# A nanobody against 4-oxalocrotonate tautomerase

The target is 4-oxalocrotonate tautomerase from Novimethylophilus sp.

Target sequence: MPCLRIETTQGWLEGRSAELFARVDAALCQVLKVPPHDSLIRLNEYPEEKLYRPVSASKCHTFIEVALFAGRTLETKRALHATLTQVIVDLGAAEDDVTIALYEVALDNWGIRGGRPASEFSFGFPITI

Starting nanobody: QVQLVETGGGLVQPGGSLRLSCAASGFTFDLILMGWARQVPGKGLEWVSYIFFDSDIGYQDSVKGRFTISRDNAKSTVYLQMNSLKPEDTAVYYCATFLLLGPNSVLINSWGQGTQVTVSS

Here is the predicted structure of the unmutated complex.
Amino acid sequence: MPCLRIETTQGWLEGRSAELFARVDAALCQVLKVPPHDSLIRLNEYPEEKLYRPVSASKCHTFIEVALFAGRTLETKRALHATLTQVIVDLGAAEDDVTIALYEVALDNWGIRGGRPASEFSFGFPITI
Amino acid sequence: QVQLVETGGGLVQPGGSLRLSCAASGFTFDLILMGWARQVPGKGLEWVSYIFFDSDIGYQDSVKGRFTISRDNAKSTVYLQMNSLKPEDTAVYYCATFLLLGPNSVLINSWGQGTQVTVSS
Repeated sequence: MPCLRIETTQGWLEGRSAELFARVDAALCQVLKVPPHDSLIRLNEYPEEKLYRPVSASKCHTFIEVALFAGRTLETKRALHATLTQVIVDLGAAEDDVTIALYEVALDNWGIRGGRPASEFSFGFPITI
Repeated sequence: QVQLVETGGGLVQPGGSLRLSCAASGFTFDLILMGWARQVPGKGLEWVSYIFFDSDIGYQDSVKGRFTISRDNAKSTVYLQMNSLKPEDTAVYYCATFLLLGPNSVLINSWGQGTQVTVSS
């Protein structure tokens, strides 16, 4: 159950939030092998004056935070970085405008299904890939 | 910048075989979902097969058992071995980058110039 926050400047997405969500969810399924529609994805768009960007960034600069189950391999995380970057680029950003942070959260630290640690459940998808 | 160059098309008789190759550059080849799409005359672009870094492989139902996708990461090359070719396989074949939207739903992001495959008596 990945939880994402996507932050960028207002305007350049031109109201394509539904398309963004669908493509991001597809990327998570493709790379992490999680079920479709299992992820929480949030988009925050800021007015230009409310977002301080790195000097090299354009208005399309996009920061993606991903909280995910710990245990993925470096190879899978590399694929996640690459695939999420391509999703944002295909919507109109440059590759250098995308920054991603992955927060690996141990299963004991996820409260799910009525407030129980995720470590108490079996999942129908691999988590150590 | 993504660049994809297809080769290996041609004219072949029904039941024959062809091997398509795709040279890729300008991106992290081995980390992106790649595959083949085709444009059959009078129809739109349809996906044919895909391959991912973790050996996740898919085929369109109409080509299962006849086509085999593979890749050589050292050469940044994707292949499509097409056996038992039928006239309905006649199309322009494109190497492409993909995003899987669902079990039988694929977004085709970038593609090359294509290579013609003609299956005819």

The site is mostly helical and draws on two stretches of the target, A22 to P36 and E75 to E95, where alanines and valines lie among charged and polar side chains. All substitutions are in the nanobody, and numbering is sequential along each chain, with no antibody scheme. Structures and outcomes alike are computed, not measured, and may be mistaken.

## The CDR1 and CDR3 contacts

Trial 1, L to Y at position 31 in CDR1, ranks higher than the start. The leucine lies against target R78, A79 and A82. With tyrosine the pose shifts: the side chain trades A82 for E75 and hydrogen bonds to target E75 and R78. A ring with a polar tip probably suits this partly charged patch. The tyrosine is carried forward.

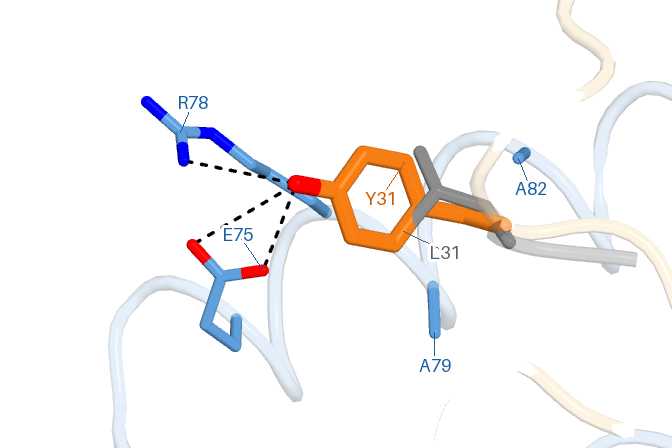
L to Y at position 31, with the old side chain gray, the new one orange and target E75, R78, A79 and A82 blue. Only one of the repeated predictions is pictured each time, with dashes for its possible hydrogen bonds; the text counts only contacts that most of the models share.

Trial 2 pairs G to S at position 58 with N to D at position 109, and ranks far lower than the best design so far. The model cannot place it reliably. Beforehand, position 58 in CDR2 has no lasting contact, while N109 in CDR3 hydrogen bonds to target D90. Repulsion between two carboxylates is plausible, though neither substitution is isolated.

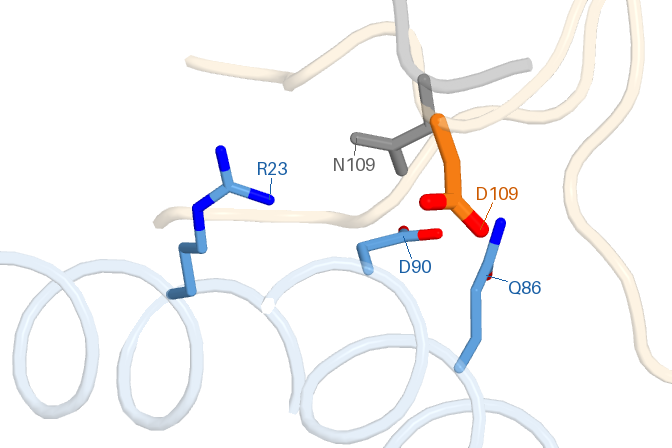
N to D at position 109, overlaid on the earlier pose, with target R23, Q86 and D90.

Trial 3, T to N at position 28 and G to T at position 102, is favored by the calculation. In CDR1, position 28 exchanges a glancing contact with target E95 for packing against target A82. Position 102 in CDR3 has no steady partner either way. The visible gain is at 28, but either substitution could contribute, and both stay.

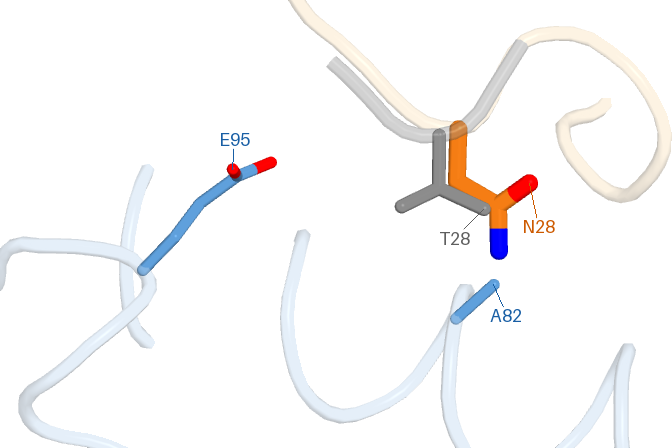
T to N at position 28, with target A82 and E95.

Trial 4 makes L to A at position 33 and L to I at position 107, and is strongly disfavored. Alanine in CDR1 hardly reaches target Q30, where leucine rests. Position 107 in CDR3 still meets target R23, and binder L101 and N109 gain contacts with target A26 and R23, respectively. The lost packing at Q30 is the likelier cost.

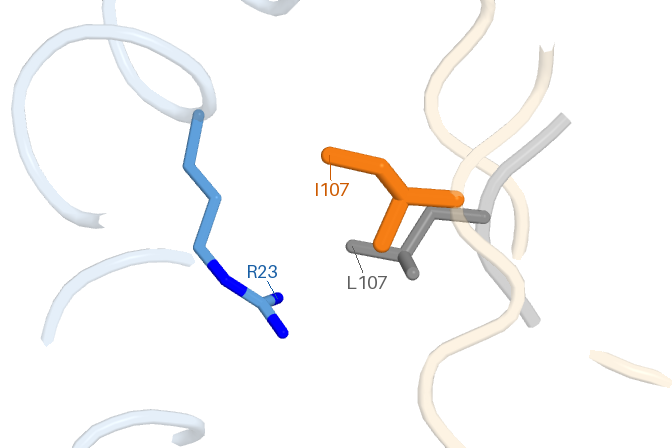
L to I at position 107, with target R23.

Trial 5 combines Y to L at position 31, D to F at position 56 and S to Q at position 110, and is much less likely to bind, by the model. No dependable pose emerges. The substitutions remove the groups that hydrogen bond to target E75 and, from position 56 in CDR2, pair with target K33; binder S110 only grazes target D90. Either polar loss could matter.

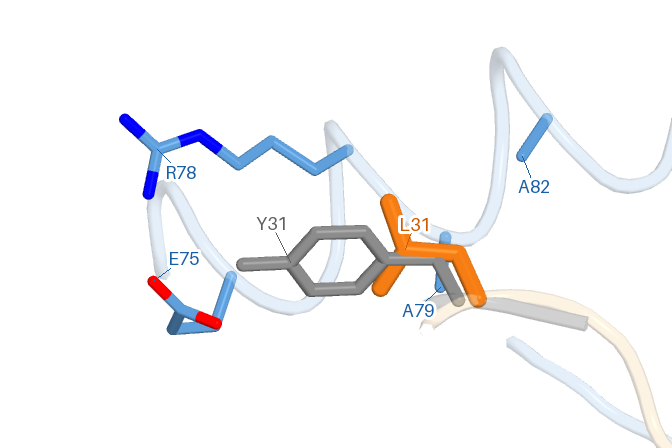
Y to L at position 31, overlaid on the earlier pose, with target E75, R78, A79 and A82.

Trial 6 brings N to W at position 28, I to M at position 32 and L to A at position 101. It ranks far lower, and its placement is uncertain. In the best design so far, N28 and I32 both sit against target A82, I32 also meets target Q86, and L101 brushes target A26. Crowding around A82 is one possible cause.

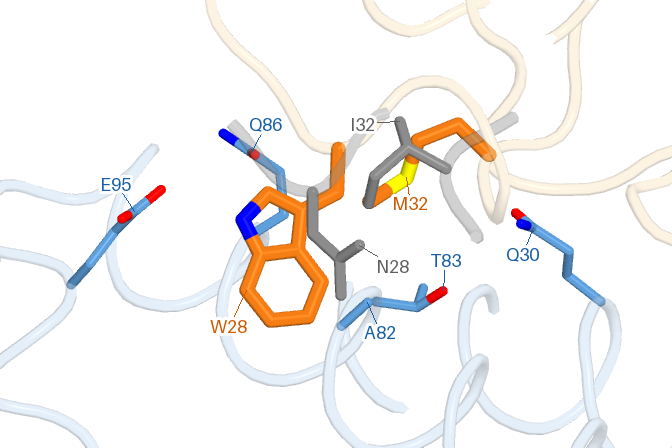
I to M at position 32 and N to W at position 28, with target Q30, A82, T83, Q86 and E95.

## CDR3 between target R23 and D90

Trial 7, L to R at position 99 and N to Y at position 109, is expected to be a much weaker binder, and has no trustworthy pose. Binder L99 covers target R23, A26 and A27, so arginine would bring charge to a partly nonpolar patch beside another arginine. Tyrosine may also be too large for the asparagine's place at target D90.

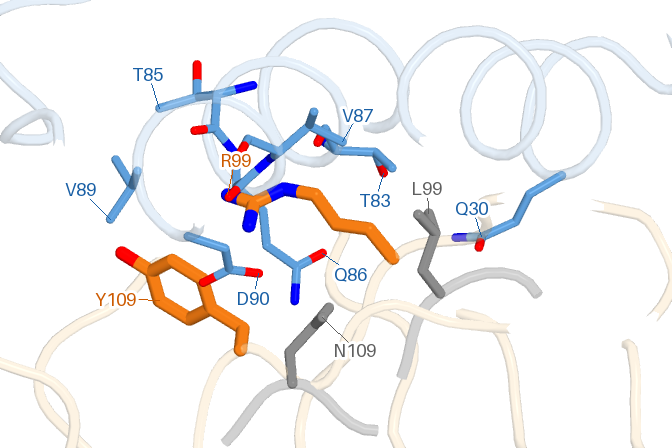
L to R at position 99 and N to Y at position 109, overlaid on the earlier pose, with target Q30, T83, T85, Q86, V87, V89 and D90.

Trial 8 combines S to D at position 105, L to I at position 107 and N to A at position 109, and ranks higher. Position 105 remains without a steady partner. Position 107 leaves target R23 to skim A22 and A26, and position 109 gives up its hydrogen bond to target D90. Meanwhile binder L101 settles against target D25, A26 and P36, as binder L99 releases A26. The loop seems to fit better overall, though no single substitution can take the credit. All three are kept.

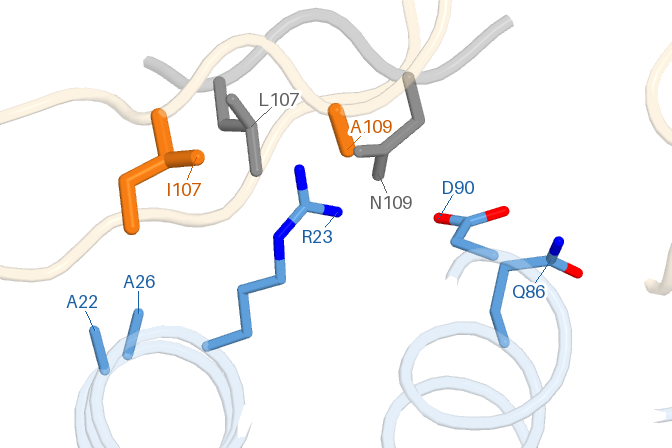
N to A at position 109 and L to I at position 107, with target A22, R23, A26, Q86 and D90.

## Around target Q86 and K33

Trial 9, I to D at position 32, is strongly disfavored by the calculation. The isoleucine lies against target A82 and Q86, whereas the aspartate variant finds no convincing pose. Burying a carboxylate against an alanine methyl is probably costly.

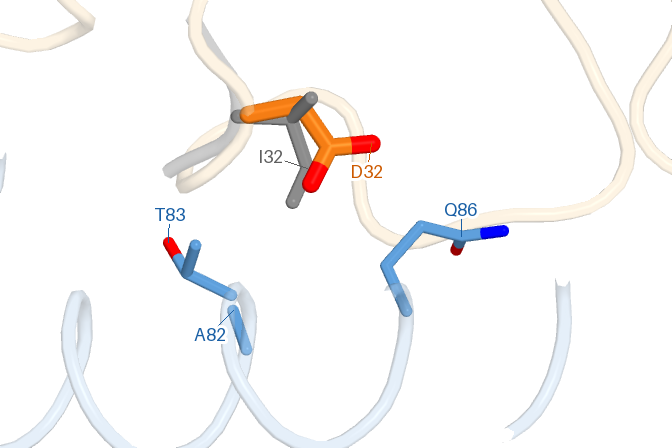
I to D at position 32, overlaid on the earlier pose, with target A82, T83 and Q86.

Trial 10, D to E at position 56, ranks about level. Both acids form the salt bridge to target K33, whose flexibility presumably accommodates the extra methylene. Aspartate stays.

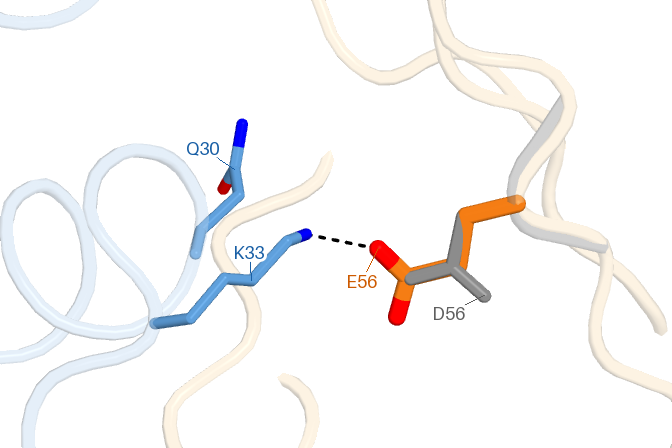
D to E at position 56, with target Q30 and K33.

Trial 11, F to R at position 98 in CDR3, ranks far lower. Phenylalanine only brushes target Q30, while arginine gains a salt bridge to target D90 and a backbone hydrogen bond with target Q86. But the pose shifts: binder N28 leaves target A82, and binder L99 cedes target R23 and A27 to its neighbor L100. The new bonds apparently do not repay that rearrangement.

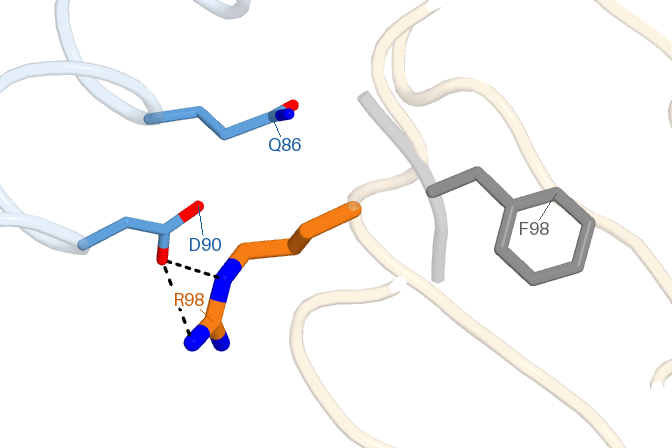
F to R at position 98, with the old binder overlaid on the new pose beside target Q86 and D90.

## The residues around target Q30

Trial 12 makes F to W at position 52, L to I at position 100 and A to L at position 109, and the model finds binding much less likely. Position 52 in CDR2 still covers target Q30 and V31. Position 100 keeps its backbone hydrogen bond to Q30 but loses its packing there, while position 109 presses closer to target R23 and D90. These contacts do not explain so large a drop.

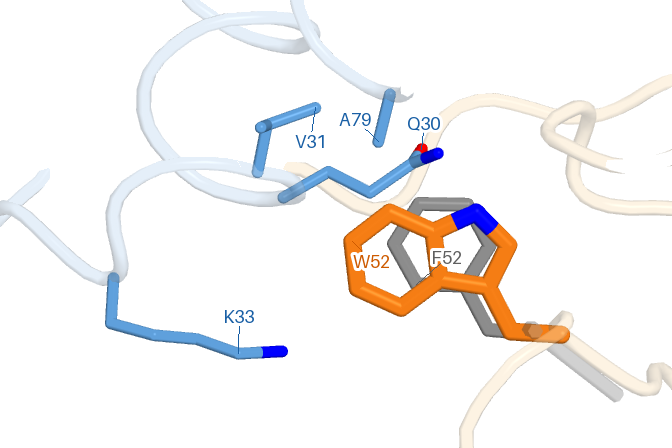
F to W at position 52, with target Q30, V31, K33 and A79.

With L to F at position 33, trial 13 is expected to be a far weaker binder. The ring still meets target Q30, and binder Y31 gains target A82, but binder I32, F52 and F53 lose target A82, Q30 and A79, respectively. The added bulk seems to prop the neighbors away.

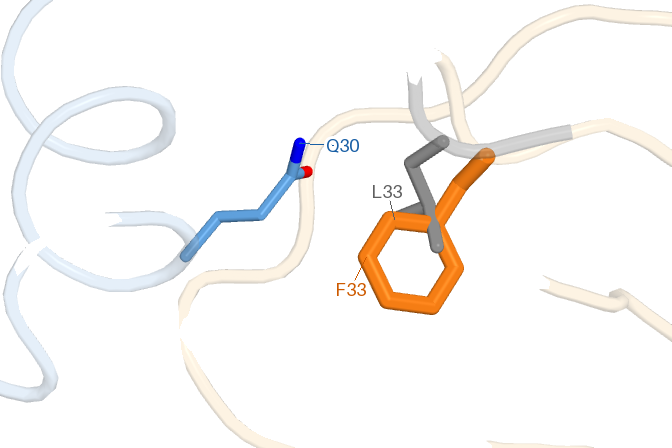
L to F at position 33, with target Q30.

Trial 14, D to A at position 30 and L to I at position 100, leaves the ranking essentially unchanged and is not kept. Position 30 in CDR1 has no steady contact either way. Position 100 again keeps only its backbone bond to target Q30, and binder T102 picks up target P36. This tolerance suggests that trial 12 suffers from position 52, position 109 or both.

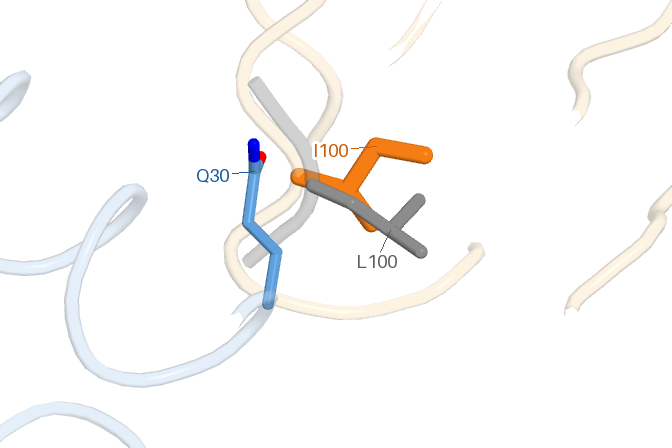
L to I at position 100, with target Q30.

Trial 15, L to E at position 33, is heavily disfavored. Glutamate retains the contact with target Q30 and adds a hydrogen bond to it. Stripping water from the charge probably costs more than that bond returns.

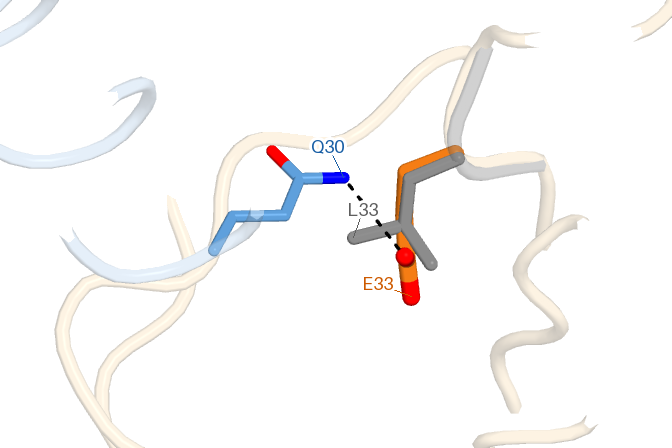
L to E at position 33, with target Q30.

## CDR1 near target Q86 and E95

Trial 16 combines G to L at position 26, I to H at position 32 and S to R at position 110, and ranks lower. Position 26 moves its faint contact from target E95 to Q86, binder F27 gains E95, and histidine keeps target A82 and Q86. Position 110 turns a light touch on target D90 into a salt bridge. The contacts show no clear loss, although greater polarity at position 32 may hurt.

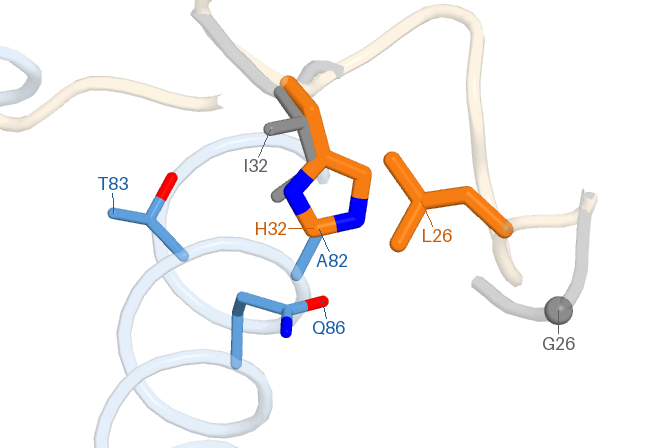
I to H at position 32 and G to L at position 26, with target A82, T83 and Q86.

Trial 17, with G to Y at position 26, F to H at position 27 and Y to L at position 31, is disfavored by the calculation. Position 26 gains hydrogen bonds to target Q86 and E95, and position 27 remains marginal. However, position 31 loses its bond to target E75, and binder I32 loses Q86. Undoing trial 1 probably accounts for some of the decline.

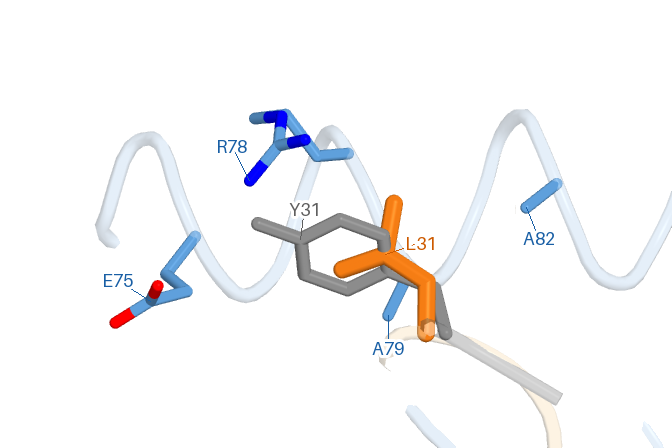
Y to L at position 31, with target E75, R78, A79 and A82.

## The whole interface

The best design overall comes from trial 8. It carries N28, Y31, T102, D105, I107 and A109, ranks far higher than the start and has a confidently predicted interface.

Final nanobody: QVQLVETGGGLVQPGGSLRLSCAASGFNFDYILMGWARQVPGKGLEWVSYIFFDSDIGYQDSVKGRFTISRDNAKSTVYLQMNSLKPEDTAVYYCATFLLLTPNDVIIASWGQGTQVTVSS

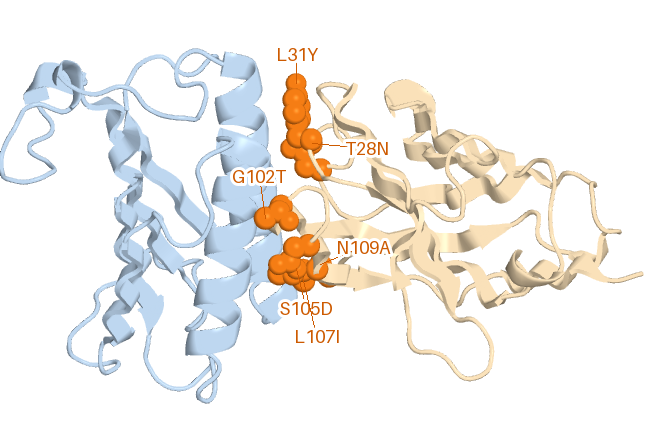
The final complex, with the target pale blue, the binder pale orange and side chains that differ from the start as orange spheres.

The predictions favor close nonpolar packing with a few polar anchors. In CDR1, that means tyrosine at 31 reaching target E75, isoleucine at 32 against target A82 and Q86, and leucine at 33 on target Q30, with asparagine at 28 possibly helping. In CDR2, the favored design keeps phenylalanines at 52 and 53 against the helices and acids at 54 and 56 beside target K33; either acid serves at 56. In CDR3, it has leucines at 99 and 101 for packing, a backbone hydrogen bond from 100 to target Q30, and a small residue at 109.

The calculation disfavors acid at 32, a smaller, aromatic or acidic replacement at 33, and arginine at 98. Polar bonds to target D90 appear dispensable, and extra hydrogen bonds or salt bridges are not predicted to pay when they come at the expense of the nonpolar fit.